Student: The target is a radical SAM core domain-containing protein from Thermodesulfobacteriota.

Target sequence: MVSLGIESANPQILARHKSGVSLDVVRATVKQIQTAGLRAKGLFMMGLPGETEESIRQTSDFIISLGLDDMNMSKFTPFPGAPLWPTIKEEGDFNEDWRLMNCLNFVFIPNGIASKERLDLLYNKHVKRFYSDHEWRRKFRRRLWQHRKSLAYLIHHLPSFWLAKRRFDPGRW

Starting minibinder: SKKKRKIRKILKKLLKYFKKKKKKFEKKVIKIFDKLVDKTGNKSPTSPKFLKKQIFLSSIAQFLHQKIQRPIYILAVLLDD

Here is the predicted structure of the unmutated complex.
């Protein structure tokens, strides 16, 4: 599986944070990877400075249009020494609690997003959207069917699965 | 069919397992980062070693969290059938 670092599909965000990325080249590259019989994974980031609900939607629409085999949506976290650190408080609401700077939480809320709660909802909505996509589900179900014998073997021979059945059938224990 | 119903019960148990594992993992990450910050006595550590450690641990936490979260989304899709 080949991973592509794309971050965003909004032109203004790309120009600020990932210069030199062309969305047309990304589309062509994904097609080339898949034509070669490999799986394509896209790497994206939500909550960069300049992010809005519109730019999040644009990126989500682009992700669906790519037909990716997998994707990862990271949460932007400003760290000291990064280029954005000196001006980050001008770009949004920044919670400087280092205990929370673990990349599992939004600690920075861009000015274009109403609240942390709203950003959390948008994150979950758009990640769920990817796995709910009909083309992705079709590809995934096809892969399950192709590997159905291996999956059946693992399910049938898993010690934990057999142990769970024995717990509900005391005649054996 | 009985086989389909049995498979759905297994999928539901797996989904519950991964959701519980996710919550436990998130709590462990919070504790690790609490200890990391407490060792410095500082909310804004300036040490290059501390910063590198925090970035490294955050990258690992995100990677492992994704490995837990992806099965949750996939199992939900399978159960939606």
């Amino acid at each position: 599986m080949v991973s592509l670092g794309i971050e965003s599909a909004n032109p203004q965000i790309l120009a600020r944070h990932k210069s030199g990325v062309s969305l047309d080249v990304v589309r062509a590259t994904v097609k080339q990877i898949q034509t070669a019989g490999l799986r394509a994974k896209g790497l994206f980031m939500m909550g960069l400075p300049g992010e809005t609900e519109e730019s999040i939607r644009q990126t989500s629409d682009f992700i669906i249009s790519l037909g990716l085999d997998d994707m990862n949506m990271s949460k932007f976290t400003p760290f000291p020494g990064a280029p954005l650190w000196p001006t980050i408080k001008e770009e949004g609401d920044f919670n400087e609690d280092w205990r929370l700077m673990n990349c599992l939480n939004f600690v920075f809320i861009p000015n274009g997003i109403a609240s942390k709660e709203r950003l959390d909802l948008l994150y979950n909505k758009h990640v769920k959207r990817f796995y709910s996509d009909h083309e992705w589900r079709r590809k995934f179900r096809r892969r399950l069917w192709q590997h159905r014998k291996s999956l059946a073997y693992l399910i049938h021979h898993l010690p934990s699965f057999w142990l769970a059945k024995r717990r509900f059938d005391p005649g054996r224990w | 069919s009985k086989k389909k119903r049995k498979i759905r019960k297994i999928l539901k148990k797996l989904l519950k397992y991964f959701k519980k594992k996710k919550k436990k993992f998130e709590k462990k990450v919070i504790k690790i980062f609490d200890k990391l910050v407490d060792k410095t006595g500082n909310k804004s550590p300036t040490s290059p070693k501390f910063l590198k450690k925090q970035i490294f641990l955050s990258s690992i936490a995100q990677f492992l969290h994704q490995k837990i979260q992806r099965p949750i989304y996939i199992l939900a899709v399978l159960l939606d059938d």

All structures and mutation effects here are computed predictions, not measurements.

The binder's Asp80 has no stable contact with the target. Could D80N weaken the interaction?

Tutor: Unlikely; predicted binding stays similar. Asn80 makes no lasting contact either, which may be why. The starting design remains the incumbent, the best so far.

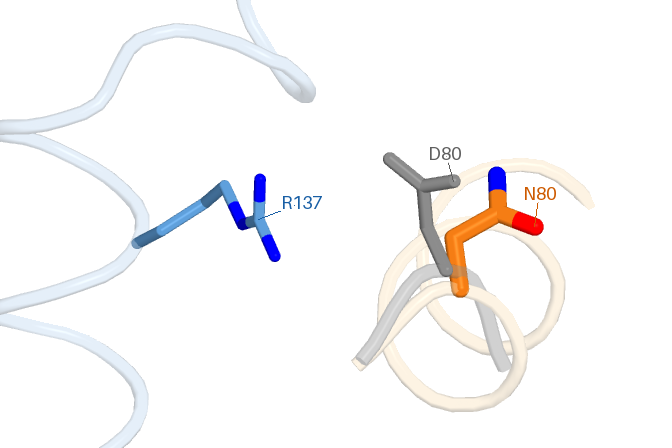
D80N near Arg137, with the old side chain gray, the new one orange and the target blue. Dashes in these pictures mark polar contacts in a single prediction; only those that persist from model to model count as bonds in the text.

Student: Binder Phe33 rests against target Arg99, Met101 and Asn102, Asp34 forms a salt bridge with that arginine, and Lys13 is free. What does K13M+F33W+D34E do to affinity?

Tutor: It reduces predicted affinity. Met13 stays free and Trp33 adds a hydrogen bond to the target's Trp98 backbone, but Glu34 loses the salt bridge and neighboring contacts rearrange. The lost bridge or the bulkier ring could be responsible.

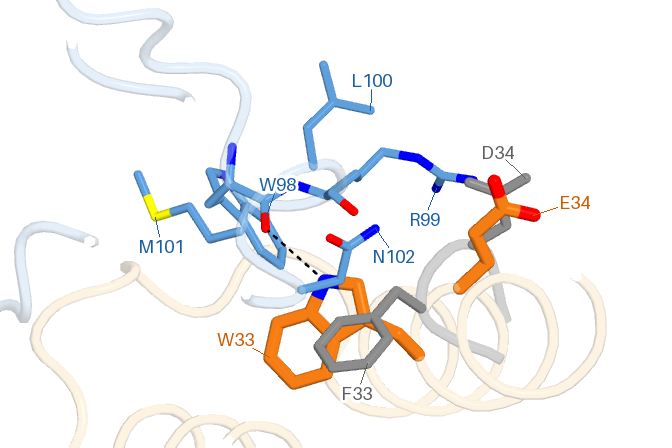
F33W+D34E beside target Trp98, Arg99, Met101 and Asn102.

Student: Binder Ile74 lies against target Trp136 and Phe140. Does changing it along with Phe33 and Asp34, in F33A+D34K+I74P, leave binding unchanged?

Tutor: No, predicted binding falls sharply, with no reliable placement of the binder. Alanine removes a ring, lysine may repel target Arg99, and proline disrupts helices; any could contribute.

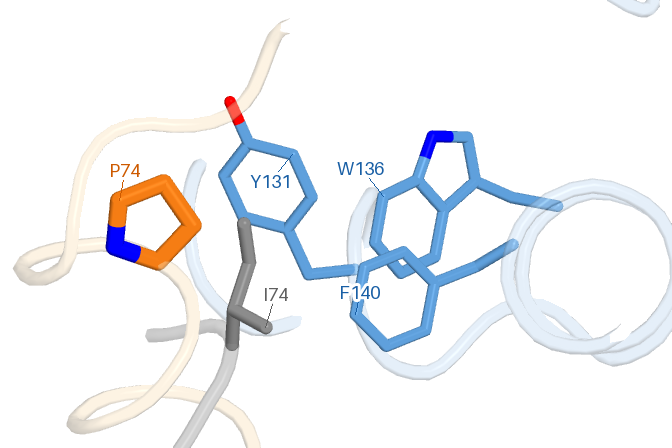
I74P beside target Tyr131, Trp136 and Phe140.

Student: Binder Ala61 just grazes target Asn102 and Leu104. Does A61E outperform the incumbent?

Tutor: No, it is predicted to underperform badly, and its placement is uncertain. A long, charged side chain probably cannot be accommodated so close to the target.

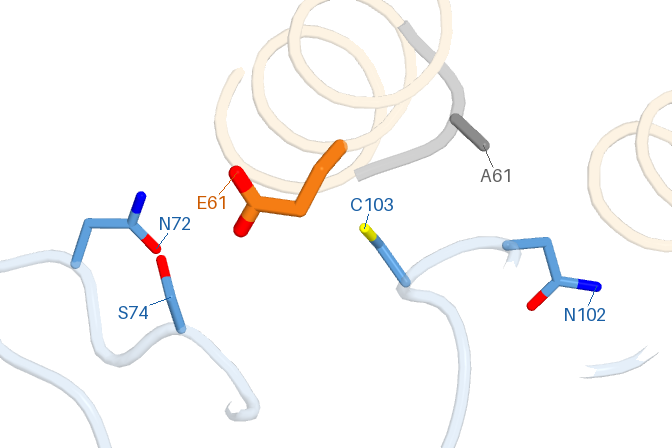
A61E near target Asn72, Ser74, Asn102 and Cys103.

Student: F33V+I74N+D81N changes two of those packing residues plus binder Asp81, which pairs with target Arg137 and Arg141. Which way does binding move?

Tutor: Steeply downward in the prediction, leaving no dependable pose. Reduced hydrophobic packing and lost charge pairing are both plausible causes.

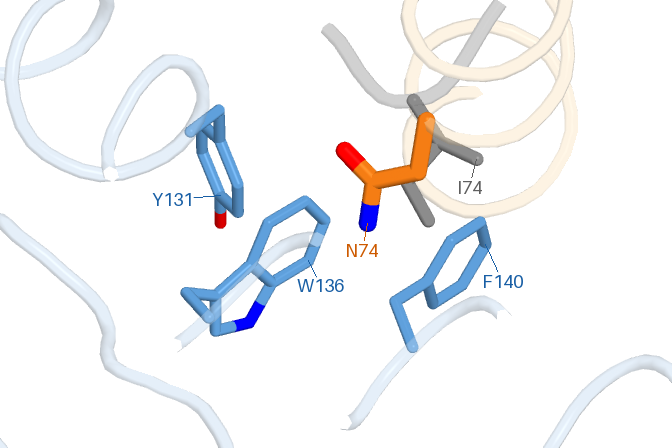
I74N beside target Tyr131, Trp136 and Phe140.

Student: Could I74Y alone, replacing the isoleucine against target Trp136 and Phe140, weaken the interaction?

Tutor: Unlikely; it is predicted to strengthen it, and this becomes the incumbent. Tyr74 keeps both partners, and its ring probably suits that aromatic patch better. Nearby, binder Val77 reaches target Phe140, and binder Asp80 takes over from Asp81 in bridging to target Arg137.

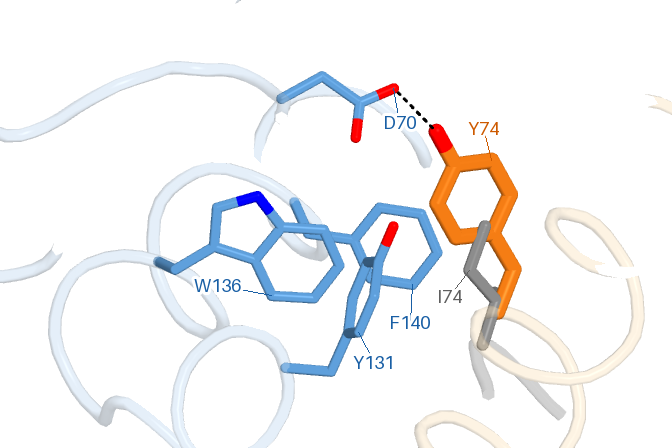
I74Y among target Asp70, Tyr131, Trp136 and Phe140.

Student: Binder Lys13 now brushes target Phe161, while Phe25 has no regular partner. What does K13L+F25V do to affinity?

Tutor: It lowers predicted affinity. Neither new residue engages the target, so the contacts offer little explanation.

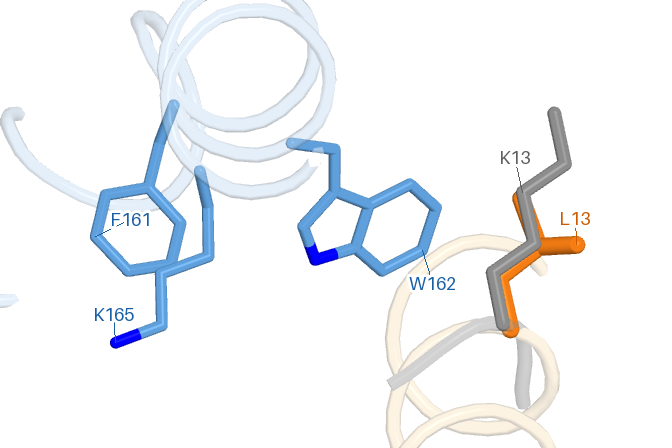
K13L near target Phe161, Trp162 and Lys165.

Student: Binder Ser58 hydrogen-bonds to the target's Met101 backbone and touches Asn102 and Cys103; binder His65 leans on target Leu104. Does D34N+S58R+H65F, which also replaces the bridging aspartate, leave binding unchanged?

Tutor: No, modelled binding goes down, and the pose shifts. Arg58 keeps only target Cys103, Phe65 stays on Leu104, and Asn34 scarcely reaches Arg99. The missing salt bridge is a suspect, though this trial cannot isolate it.

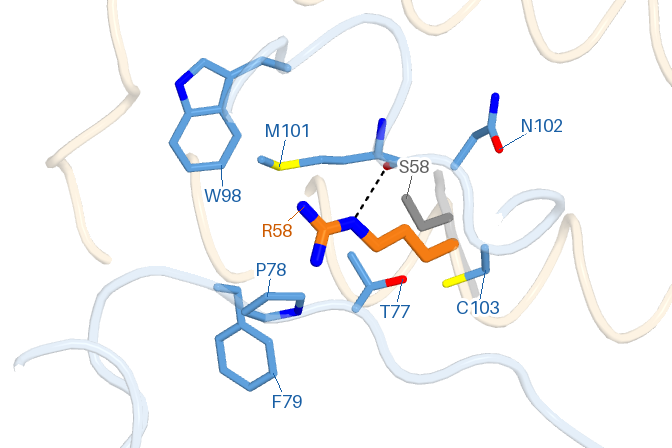
S58R near target Thr77, Met101, Asn102 and Cys103.

Student: Binder Gln69 has no consistent target contact. Is it correct that Q69L beats the incumbent?

Tutor: No, it is predicted to do far worse, with no trustworthy pose. The incumbent's contacts do not explain this.

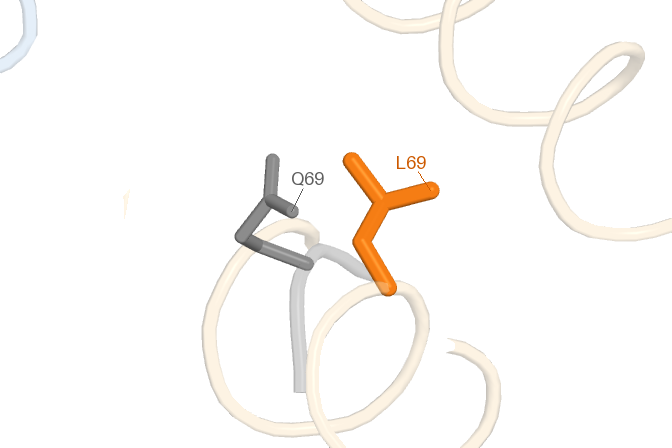
Q69L, with no target residue close enough to draw.

Student: Binder Lys43 grazes target Trp98, Gln54 bonds to that residue's backbone and touches target Phe79, and Tyr74 occupies the aromatic patch. Which direction does K43G+Q54H+Y74K take binding?

Tutor: Far downward in the prediction, and the binder has no clear placement. A charged lysine in the aromatic patch is a likely cause, though the other mutations may contribute.

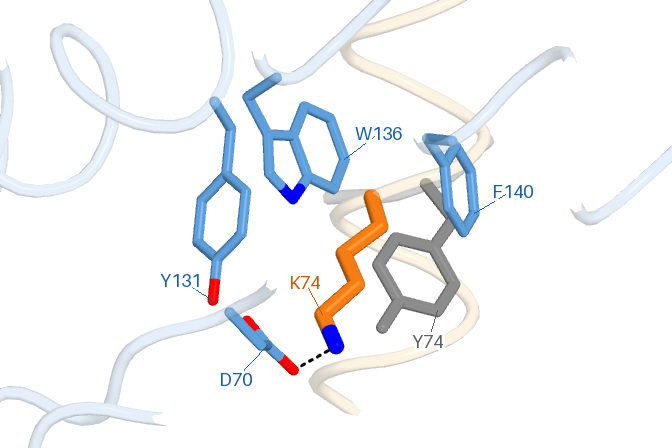
Y74K among target Asp70, Tyr131, Trp136 and Phe140.

Student: Binder Asp34 both touches target Arg99 and pairs with its charge. Could D34L weaken the interaction?

Tutor: Yes, it is expected to. Leu34 still touches the arginine but cannot form a salt bridge, suggesting that the charge matters here.

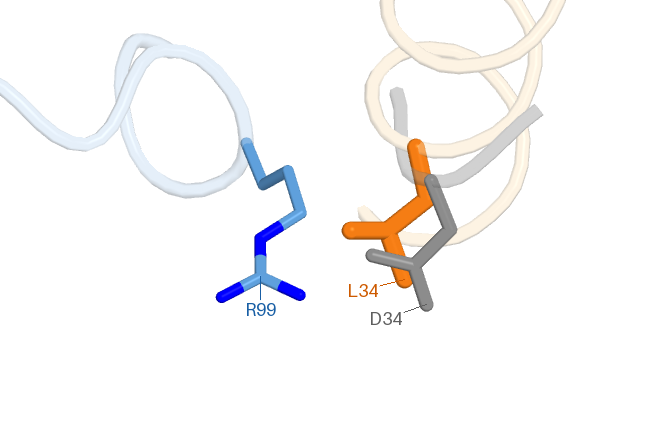
D34L beside target Arg99.

Student: Binder Ile55 sits against target Phe79. What does I55V do to affinity?

Tutor: It leaves predicted affinity about the same, so the incumbent keeps Ile55. Valine reaches the same ring, apparently well enough despite being smaller.

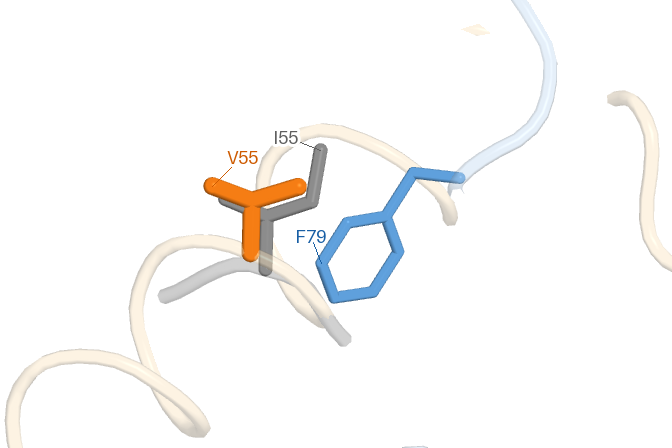
I55V beside target Phe79.

Student: Binder Gln54 meets target Phe79 and Trp98, while Gln62 hydrogen-bonds to target Ser74 and touches Cys103. Does Q54H+Q62E outperform the incumbent?

Tutor: Yes, it is predicted to, and both mutations carry forward. His54 lies against target Phe79 and Trp98 and hydrogen-bonds to the Trp98 and Met101 backbones, while Glu62 retains glutamine's contacts. Histidine's polar ring may suit this aromatic loop, but neither mutation is tested alone.

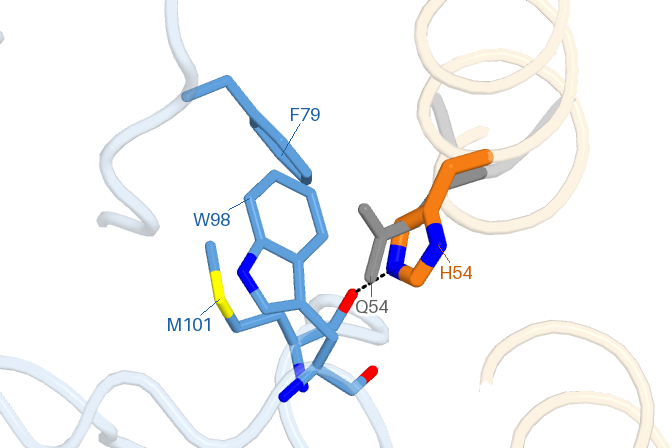
Q54H among target Phe79, Trp98 and Met101.

Student: Binder Val77 touches target Tyr131, Trp136, Arg137 and Phe140, while Ser58 and His65 still meet the target's loop from Met101 to Leu104. Does S58R+H65F+V77A leave binding unchanged?

Tutor: No, predicted binding goes up, making this the incumbent. Arg58 lies along target Thr77 and Cys103, Phe65 and binder Phe25 both meet target Leu104, and Ala77 makes a backbone hydrogen bond to target Arg137. Better coverage of the leucine may help. S58R+H65F loses alongside D34N, so keeping Asp34 may matter, although V77A and the incumbent also differ.

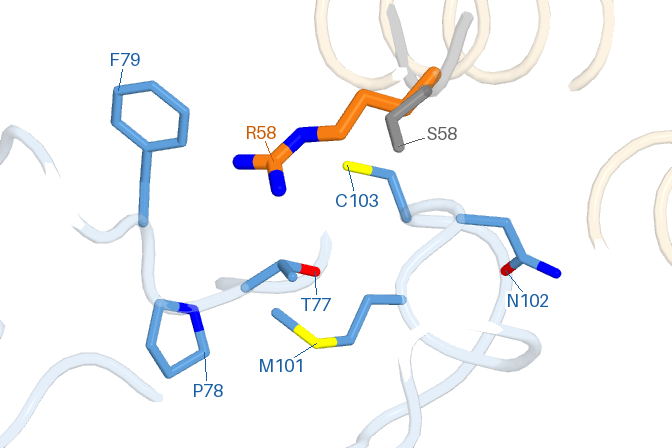
S58R near target Thr77, Phe79, Met101 and Cys103.

Student: Binder Lys20 is free, Glu26 skims target Leu104, and Asp80 pairs with target Arg137. Which way does K20P+E26W+D80E move binding?

Tutor: Sharply downward in the prediction, without a reliable pose. Proline may break the binder's first helix, though tryptophan's bulk or the longer acid could also hurt.

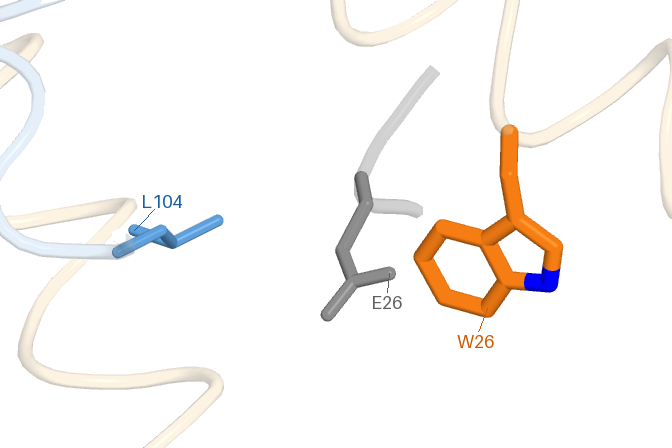
E26W near target Leu104, with the variant laid onto the incumbent's pose.

Student: Binder Lys13 is free, Phe25 touches target Leu104, and Asp34 bridges to target Arg99. Could K13R+F25Q+D34I weaken the interaction?

Tutor: Yes, it is predicted to weaken it greatly. Arg13 stays free, Gln25 leaves the leucine, and Ile34 touches Arg99 without a salt bridge. Binder Gln69 and Arg70 also lose hydrogen bonds to target Tyr123 and the Met71 backbone, respectively. These losses probably add up.

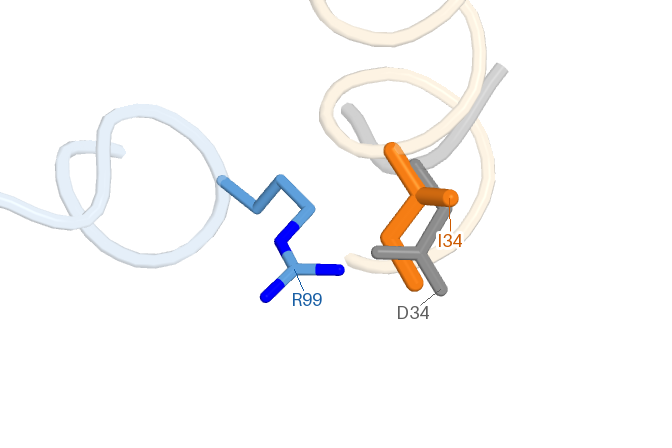
D34I beside target Arg99.

Student: Which design is best overall?

Tutor: The one carrying Q54H+S58R+Q62E+H65F+I74Y+V77A. It is predicted to bind far better than the start, with a confidently modelled interface.

Its sequence: SKKKRKIRKILKKLLKYFKKKKKKFEKKVIKIFDKLVDKTGNKSPTSPKFLKKHIFLRSIAEFLFQKIQRPIYYLAALLDD

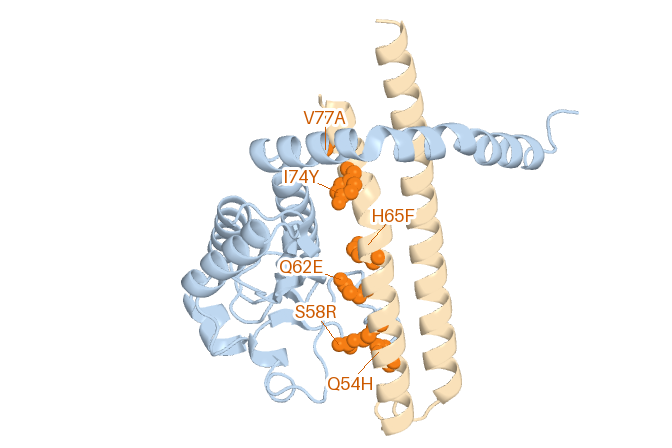
The final complex, with the target pale blue, the binder pale orange and the changed side chains as orange spheres.

Student: What does this target want from a binder?

Tutor: The predictions favor acids facing its arginines: binder Asp34 and Asp38 at target Arg99, and binder Asp80 and Asp81 around target Arg137 and Arg141. Every variant replacing Asp34 fares worse, even with glutamate, though only leucine is tested alone.

They also favor rings and hydrophobic side chains on its nonpolar patches. Binder Tyr74 against target Trp136 and Phe140 is the one gain traced to a single mutation. The best design also sets His54 on target Trp98, Phe25 and Phe65 on Leu104, Phe33 on Arg99 and Asn102, and Ile55 on Phe79, where valine also serves. Binder Glu62, Gln69 and Arg70 add polar links to target Ser74, Tyr123 and Asp70, respectively, while Arg58 and Ala77 are supported only in combination.

The predictions argue against glutamate at binder position 61 and leucine at 69. Less certainly, because the mutations come in groups, they disfavor prolines within the helices, smaller residues at 25, and asparagine or lysine at 74.